Design review of a nanobody against a Uma2 family endonuclease

The starting design is a 126-residue nanobody that meets its target, a Uma2 family endonuclease from a Myxococcales bacterium, with all three CDR loops. Every structure here is a prediction, and every binding outcome is computed rather than measured.

Target sequence: MGEAAKKSKLTYAEYLALEEASEGRHEFIDGEAYAMAGGTSRHAVVGANVIAALAQALRGRRCFPVAGSQRIRVPATGGAFYADATVVCDRYVHADDDPDGLTNPTVIVEVLSPSTQDYDRGEKFEHYRLLPSLQHYLLVTATEQSIQHRQRTGDGWRITYHTDGALHLAALGIDLALDDVYANLDMVDGPAAE

Starting nanobody: QVQLVESGGGLVQAGGSLRLSCAASGRTSSIYIMGWFRQAPGKEREIVGAIGWRGGNTYYADSVRGRVTISRDYAQNTVYLQMNSLKPEDTAVYYCAALVYLSGSSKRVSINDNYWGQGTQVTVSS

Predicted starting complex, target first:
């Protein structure tokens, strides 16, 4: 028996209809919609901390972070995605075929879970790196204090790893302190042993 | 293994109203989204609207927004399309479709629209 009946891929318009009608969110890759998994409490706390830290550091500037309900449209690949945090500077630019699909993030942040980390490190980035505006991609580990920072260079991307202190987001002129990103996790796990 | 049966089509004057029904049977617990599509002669099939089976969120295409309402009756496993202020341009065969949540992928779930009704004709006279 071959594959299931040779079905048409979803058009982007059909994907948007699915997104509007569904209870959850889906990412769109090559005509297929993929349901997003829910996260843990640690994932949620780290995500909230990232938003709070970025918002505080960017106060008074024409850049600000938005949470995971913002769809990112990648015209070069036709894909659509949701990240845990997205920073836009000056003004939102939306795709012609998606009035809520953001095309110009400066920073994208993904909070890693065991079920999605390979995807976030690999395939998802292959889409994101084609956004001309993207300068920083952060992979924030929820299960331990570790951030991988990918920074756009002229011909590629520089990768650095951070387990303490702060990392510098040069495109925004701010620092992101790991203590801020990983705050309040004792509320989820309980107090650390002394 | 979802079966869909549409009913309620017919001839109606411009400005009138019509209510279509789509009765689902079989493995209805696997239904994720119910959608209404239409196809006019010589045109490609287009989405009219959709409803989330459990959550009830709706989508309507711009060409019909404000003139149609999709609702569902869990007890009857039925989805309705109420169409008001009908125009001759609304003349088409209307199809109900069920998108089911397909399991079995390693890390992600793909969704597709494998189940369709046979269609019901709506004709709007001017």
């Amino acid at each position: 028996m071959g594959e299931a009946a040779k079905k048409s891929k979803l058009t982007y318009a059909e994907y948007l209809a699915l997104e509007e009608a569904s209870e959850g969110r889906h990412e769109f890759i090559d005509g297929e919609a993929y349901a997003m998994a829910g996260g843990t409490s640690r994932h949620a706390v780290v995500g909230a901390n990232v938003i709070a830290a970025l918002a505080q550091a960017l106060r008074g500037r024409r850049c600000f972070p938005v949470a995971g309900s913002q769809r990112i449209r990648v015209p070069a690949t036709g894909g659509a995605f949701y990240a845990d945090a997205t920073v836009v500077c000056d003004r939102y630019v939306h795709a012609d075929d998606d009035p809520d699909g953001l095309t110009n993030p400066t920073v994208i942040v993904e909070v890693l879970s065991p079920s999605t980390q390979d995807y976030d490190r690999g395939e998802k980035f292959e889409h994101y790196r084609l956004l001309p505006s993207l300068q920083h991609y952060l992979l924030v580990t929820a299960t331990e204090q570790s951030i991988q920072h990918r920074q756009r260079t002229g011909d590629g991307w520089r990768i650095t790893y951070h387990t303490d202190g702060a990392l510098h987001l040069a495109a925004l002129g701010i620092d992101l302190a790991l203590d801020d990103v990983y705050a309040n996790l004792d509320m989820v796990d309980g107090p650390a042993a002394e | 293994q979802v079966q869909l049966v549409e009913s309620g089509g017919g001839l109606v004057q411009a400005g009138g109203s019509l209510r279509l029904s789509c009765a689902a049977s079989g493995r209805t617990s696997s239904i994720y989204i119910m959608g209404w599509f239409r196809q006019a002669p010589g045109k490609e099939r287009e989405i009219v609207g959709a409803i989330g089976w459990r959550g009830g969120n709706t989508y309507y295409a711009d060409s019909v927004r404000g003139r149609v309402t999709i609702s569902r009756d869990y007890a009857q496993n039925t989805v309705y399309l109420q169409m008001n202020s009908l125009k001759p341009e609304d003349t088409a065969v209307y199809y109900c479709a069920a998108l089911v949540y397909l399991s079995g992928s390693s890390k992600r779930v793909s969704i597709n629209d494998n189940y369709w009704g046979q269609g019901t004709q709506v004709t709007v006279s001017s």

Numbering is sequential along each chain and follows no antibody scheme. In CDR1, Tyr32 and Ile33 cover target Leu18 and Ser22, while CDR2 lays Asn57 and Tyr59 along the target helix bearing Ala17, Glu20 and Ala21. In CDR3, Val109 and Ile111 pair their backbones with a target strand at Ala35 and Ala33. Each candidate is compared with the parent sequence, the best design up to that point.

1. The replacement p.Tyr32Asp removes a CDR1 ring that lies against target Leu18, Ser22 and His26 and hydrogen-bonds to the histidine. Computed binding goes up, and this becomes the parent sequence. Asp32 keeps only the hydrogen bond, while framework Arg45 and Ile47 gain contacts, so the smaller residue may let the binder settle differently.

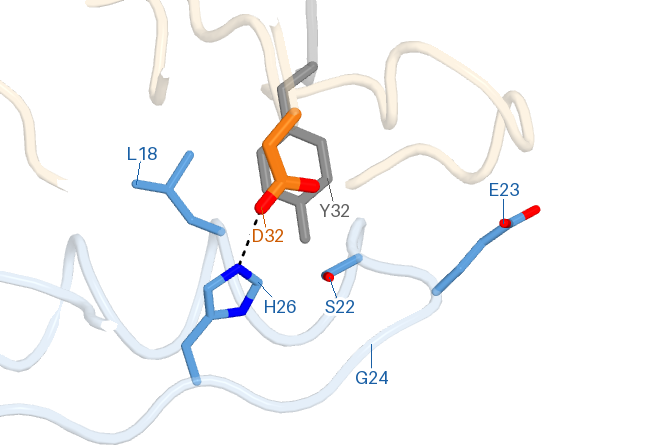
The p.Tyr32Asp site shows the old side chain in gray, the new in orange, and target residues including Leu18, Ser22 and His26 in blue. Throughout, dashed lines are the polar contacts of just the one model drawn; the text follows the consensus of the predictions, so the two can differ.

2. In CDR2, p.Gly55Asn alters a glycine whose backbone hydrogen-bonds to target Glu23. The candidate underperforms badly in silico. No reliable pose emerges, so contacts cannot explain the drop.

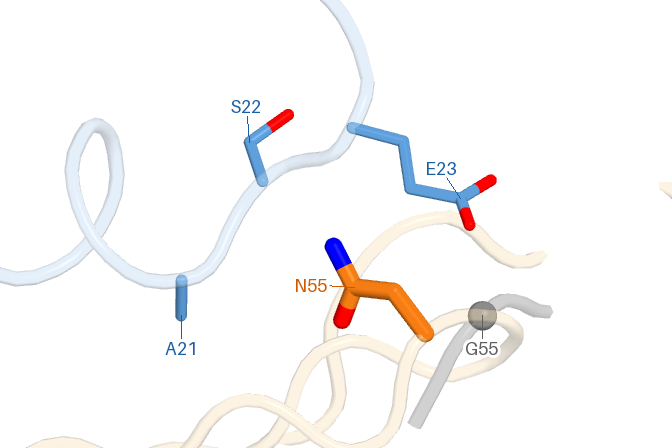
Here p.Gly55Asn appears beside target Ala21, Ser22 and Glu23.

3. With p.Asp32Asn, the CDR1 partner of target His26 loses its charge. This is predicted to impair binding. The hydrogen bond survives, although binder Tyr101 leaves target Ala35; the carboxylate may offer an electrostatic benefit that the amide lacks.

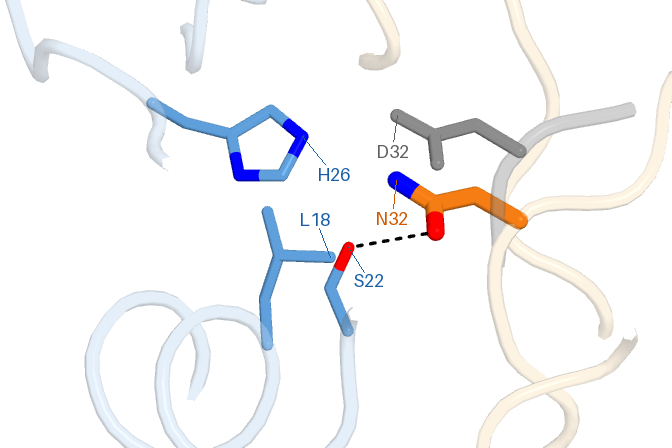
Target Leu18, Ser22 and His26 are drawn around p.Asp32Asn.

4. The set p.Gly52Asn + p.Val109Ile + p.Ile111Asn + p.Asp113Glu spans CDR2 and CDR3. Ile111 rests on target Leu10, and the other three only graze the target. Computed binding falls steeply. Without a dependable pose the cause is uncertain, though crowding at 52 or polarity at 111 could contribute.

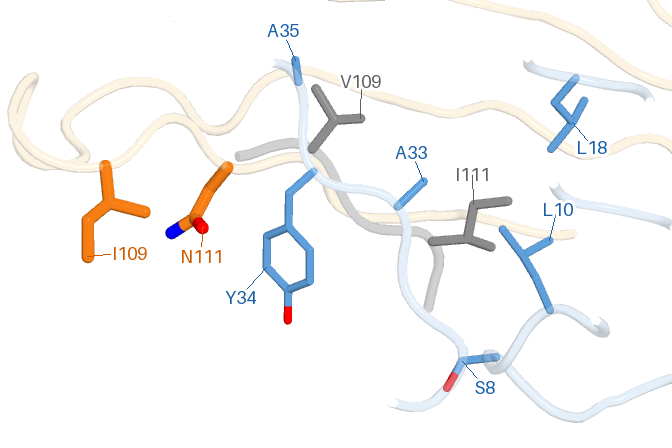
Laid onto the earlier pose, p.Val109Ile + p.Ile111Asn appears with target Leu10, Leu18 and Tyr34.

5. In p.Tyr59Glu, an acid replaces the CDR2 ring lying on target Ala17 and Glu20. Computed binding goes down. Glu59 reaches both residues, but probably covers the helix less well and brings like charges together.

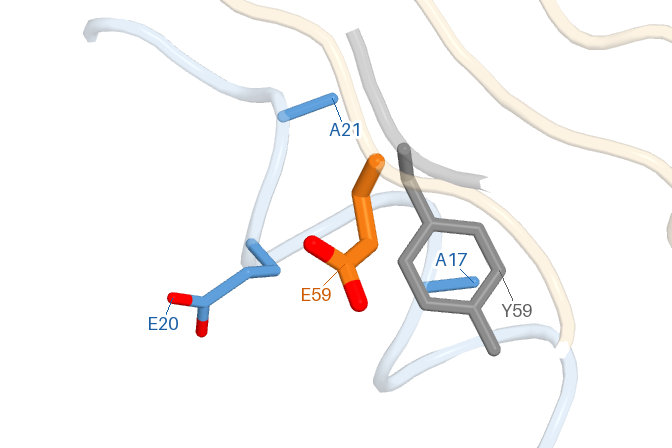
The view shows p.Tyr59Glu with target Ala17, Glu20 and Ala21.

6. This candidate carries p.Gly55Asn + p.Leu99Ala + p.Ile111Val + p.Asp113Phe. Beforehand, Gly55 bonds to target Glu23; in CDR3, Leu99 contacts target Leu18, Ile111 contacts target Leu10, and Asp113 brushes target Lys6 and Lys7. It outperforms the parent sequence in silico, and all four replacements carry forward. In a shifted pose, Phe113 covers target Leu10, and Val111 meets target Leu18 and His26 while pairing with the target Ala33 backbone. Asn55 bonds to the target Ala21 backbone, Ala99 makes little contact, and Asp32 switches from target His26 to Ser22. Better hydrophobic coverage may explain the gain, but no single replacement can be credited. Asn55, harmful alone, is accommodated in this company.

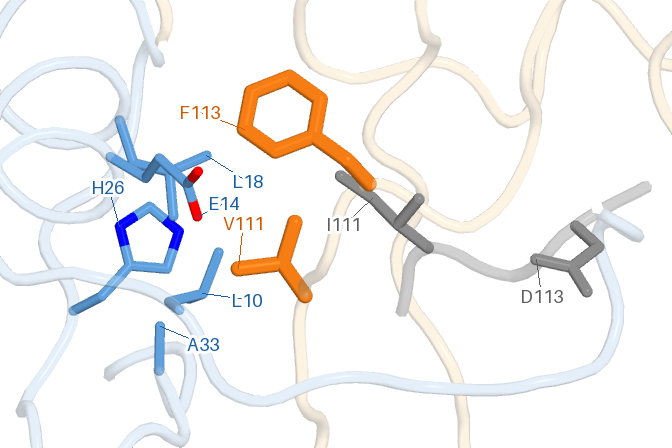
With the old binder laid onto the new pose, p.Ile111Val + p.Asp113Phe appears near target Leu10, Leu18 and His26.

7. The CDR3 replacement p.Ser110Arg lengthens a residue resting against target Tyr34. Computed binding is essentially unchanged, and the parent sequence stays. Arg110 keeps that contact and forms a salt bridge with target Glu32, perhaps offset by repulsion from target Lys7.

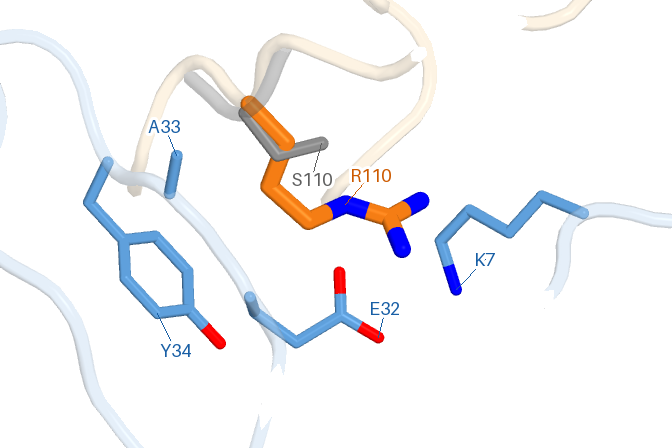
Target Lys7, Glu32 and Tyr34 accompany p.Ser110Arg.

8. In p.Asn57Ser + p.Val109Phe + p.Ser110Asn + p.Tyr115Leu, the first three old residues touch target Ala21, Ala35 and Tyr34 respectively, while Tyr115 has no consistent partner. The set is predicted to impair binding severely. Phe109 retains the backbone bond but loses valine's packing, and Asn110 trades target Tyr34 for a hydrogen bond to target Glu32. A poorer fit along the strand is a plausible cause.

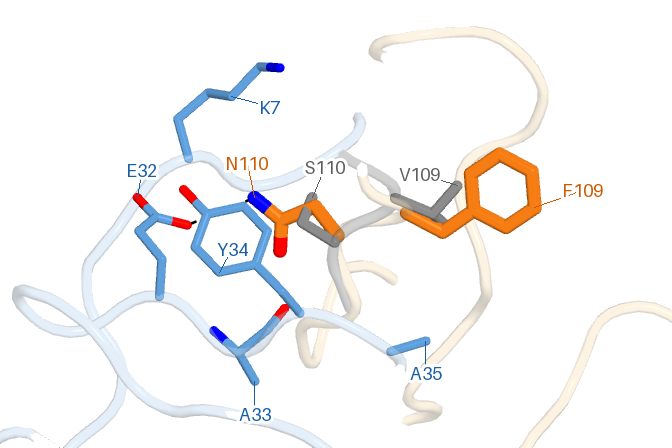
The pair p.Val109Phe + p.Ser110Asn is shown with target Glu32, Tyr34 and Ala35.

9. Next comes p.Ile51Phe + p.Gly52Trp + p.Tyr59Phe + p.Asn112Ser. Ile51 and Gly52 skim target Ala21, Tyr59 covers target Ala17 and Glu20, and Asn112 engages target Lys7, Ser8 and Leu10. Computed binding drops sharply. Trp52 presses on target Leu18 and Ala21, the pose moves, and CDR1 loses contacts, suggesting that the indole displaces its neighbors.

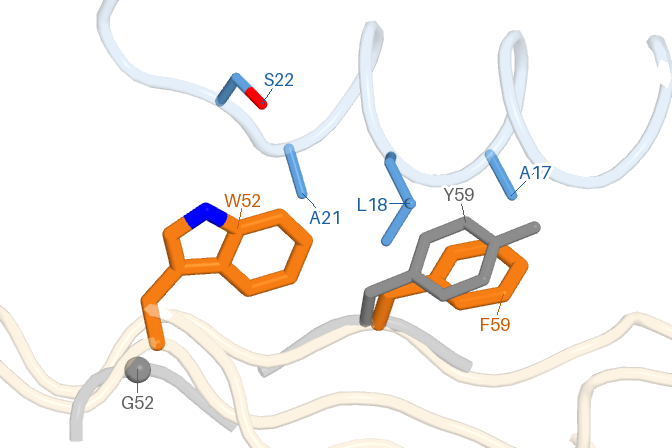
Target Ala17, Leu18 and Ala21 frame p.Gly52Trp + p.Tyr59Phe, with the old binder laid onto the new pose.

10. In CDR1, p.Ile33Val trims a side chain seated against target Leu18, Ala21 and Ser22. The replacement is predicted to improve binding and joins the parent sequence. Valine keeps those partners, while Asp32 gains a bond to the target Glu23 backbone and Phe113 reaches target Leu18 in place of Val111. The shorter branch may permit closer seating.

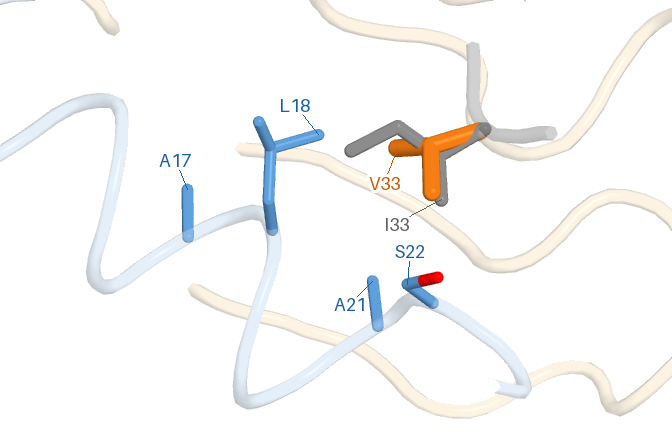
Here p.Ile33Val sits among target Leu18, Ala21 and Ser22.

11. With p.Gly52Tyr, a ring enters a CDR2 site that scarcely contacts target Ala21. The candidate underperforms by a wide margin in silico. Tyr52 spreads over target Ala21, Ser22 and Glu23, apparently at the expense of Asp32 and Val33, which both lose packing against that serine.

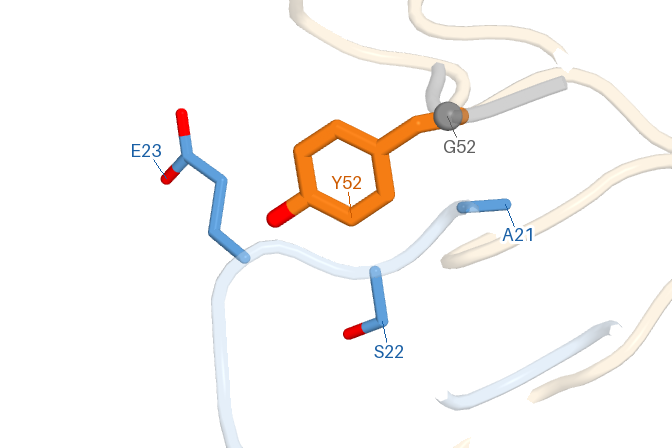
The close-up places p.Gly52Tyr by target Ala21, Ser22 and Glu23.

12. The replacement p.Ile51Leu reshapes a CDR2 residue at the fringe of target Ala21. Computed binding holds level, and Ile51 stays. Leucine is equally peripheral, which likely explains the indifference.

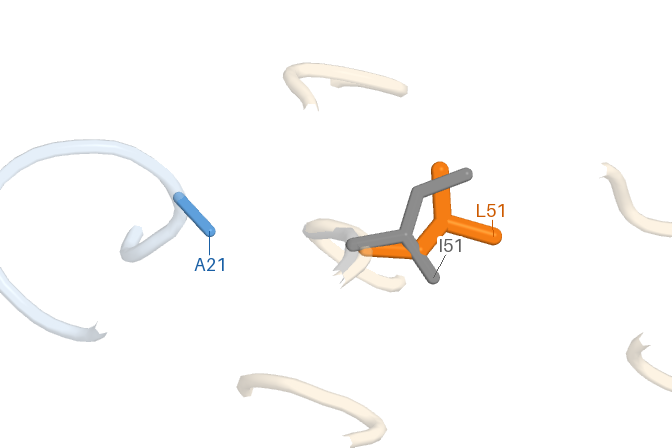
Target Ala21 is drawn beside p.Ile51Leu.

13. In p.Gly52Asp, a short acid replaces the glycine bordering target Ala21. Computed binding goes far down. Asp52 bonds to the target Glu23 backbone while Asp32 loses its own bond there, suggesting that even a modest side chain interferes with CDR1.

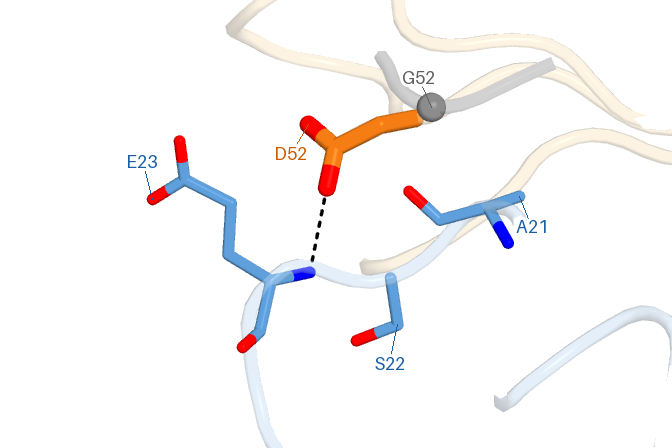
This view shows p.Gly52Asp with target Ala21, Ser22 and Glu23.

14. The set p.Arg54Ser + p.Tyr101Ser + p.Asn112Ser + p.Asn114Lys alters two marginal residues and two engaged ones: Tyr101 hydrogen-bonds to target Ser22 and His26, and Asn112 contacts target Ser8 and Leu10. It roughly ties in silico and is not adopted. Neither Ser101 nor Ser112 holds a lasting contact, so the contacts do not explain the tie.

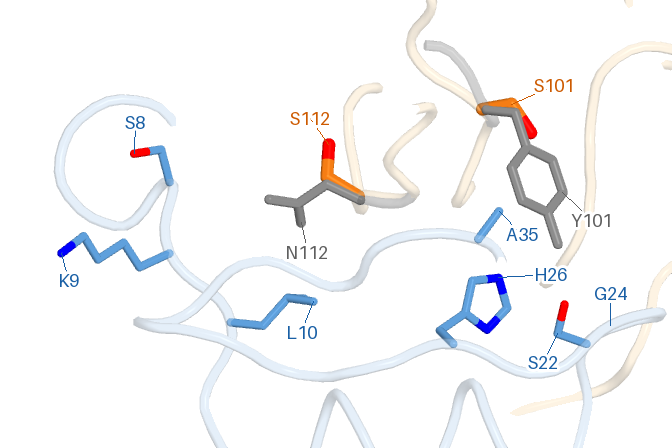
The pair p.Tyr101Ser + p.Asn112Ser appears with target Ser8, Leu10, Ser22 and His26.

15. In CDR2, p.Arg54Leu removes a positive charge that only brushes target Glu23. Predicted binding hardly moves, and Arg54 remains. Leu54 is just as loosely engaged, implying that the charge contributes little.

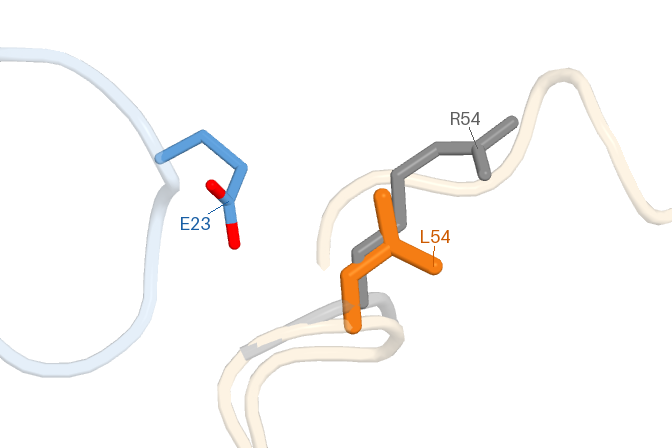
Target Glu23 is shown next to p.Arg54Leu.

16. The replacement p.Ala50Tyr enlarges a CDR2 residue in faint contact with target Ala17 and Ala21. It is predicted to impair binding greatly. Tyr50 lodges against target Ala17 and Leu18, but Phe37 leaves target Glu14 and Tyr59 leaves target Glu20, as though the ring props the binder off the helix.

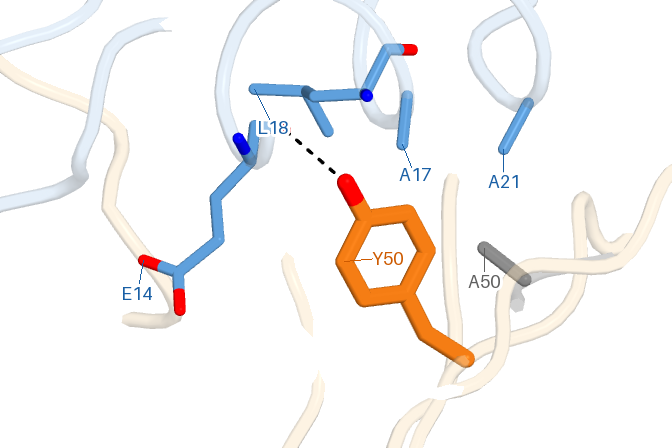
Here p.Ala50Tyr faces target Glu14, Ala17, Leu18 and Ala21.

17. In p.Arg54Lys + p.Asn55Leu + p.Val111Phe + p.Asn112Pro, Arg54 is peripheral, while the other old residues bond to the target backbone at Ala21, Ala33 and Ser8 respectively. Computed binding plunges. The pose shifts and those bonds vanish, with Phe111 and Pro112 both lying on target Leu10. The new nonpolar contacts seem unable to compensate.

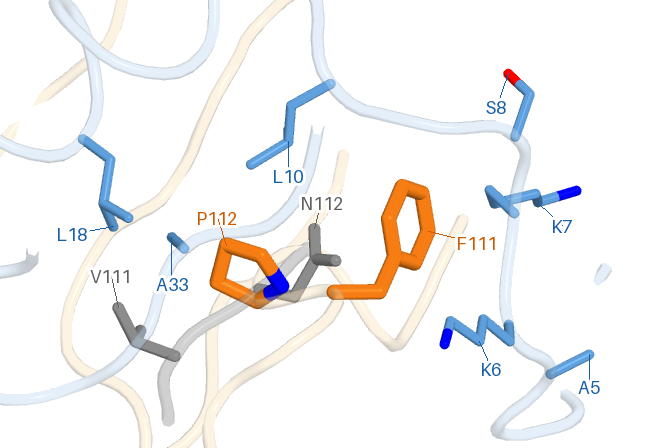
With the old binder laid onto the new pose, p.Val111Phe + p.Asn112Pro is shown near target Leu10, Leu18 and Ala33.

18. The set p.Arg54Leu + p.Tyr59Arg + p.Ala99Gly + p.Val109Phe changes two lightly engaged residues, plus Tyr59 on target Ala17 and Glu20 and Val109 on target Ala35. It underperforms heavily in silico. Arg59 gains a salt bridge to target Glu20, but Phe109 again loses packing and Val33 leaves target Leu18. Those losses may outweigh the ion pair, though the responsible replacement is not isolated.

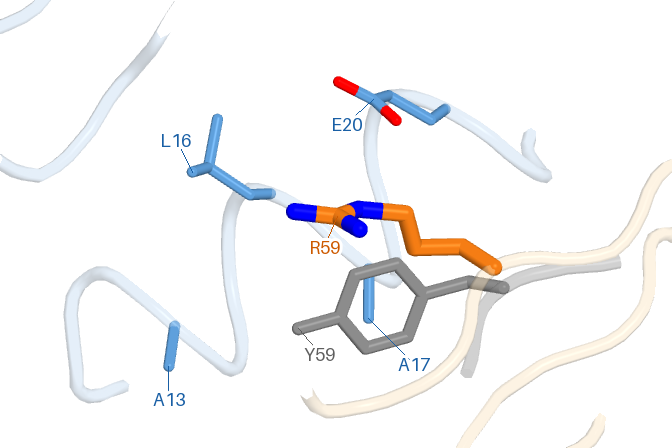
The view shows p.Tyr59Arg beside target Ala17 and Glu20.

The best design overall is candidate 10, whose computed binding is far above the start and whose interface is confidently predicted. It carries p.Tyr32Asp + p.Ile33Val + p.Gly55Asn + p.Leu99Ala + p.Ile111Val + p.Asp113Phe.

Final sequence: QVQLVESGGGLVQAGGSLRLSCAASGRTSSIDVMGWFRQAPGKEREIVGAIGWRNGNTYYADSVRGRVTISRDYAQNTVYLQMNSLKPEDTAVYYCAAAVYLSGSSKRVSVNFNYWGQGTQVTVSS

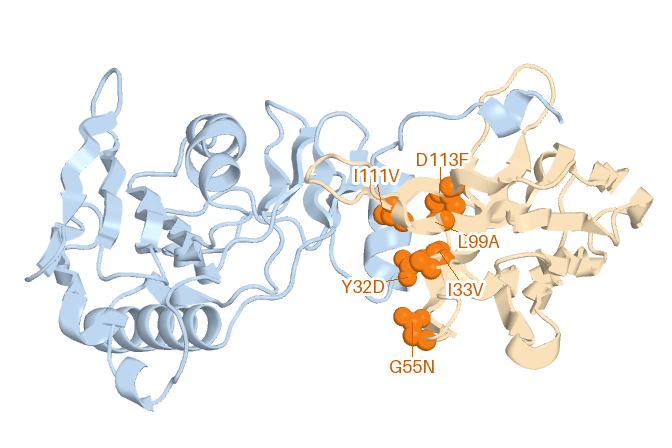
The whole final complex shows the target in pale blue and the binder in pale orange, with side chains that differ from the start as orange spheres.

The predictions favor compact CDR1 residues around target Leu18 to Glu23: aspartate at binder position 32 for hydrogen bonding and valine at 33 for packing. Along the target helix they favor tyrosine at 59, with framework Phe37 and Ile47 against target Glu14. In CDR3, the preferred arrangement pairs valines at 109 and 111 with the target strand and sets Phe113 over target Leu10 and Leu18, while Arg108 forms a salt bridge with target Glu123. Asn55 is supported only alongside its accompanying CDR3 replacements, and the single replacements at 51 and 54 make little difference. The models argue against a side chain at 52, a large ring at 50, an acid at 59 and, less certainly, phenylalanine at 109 or 111.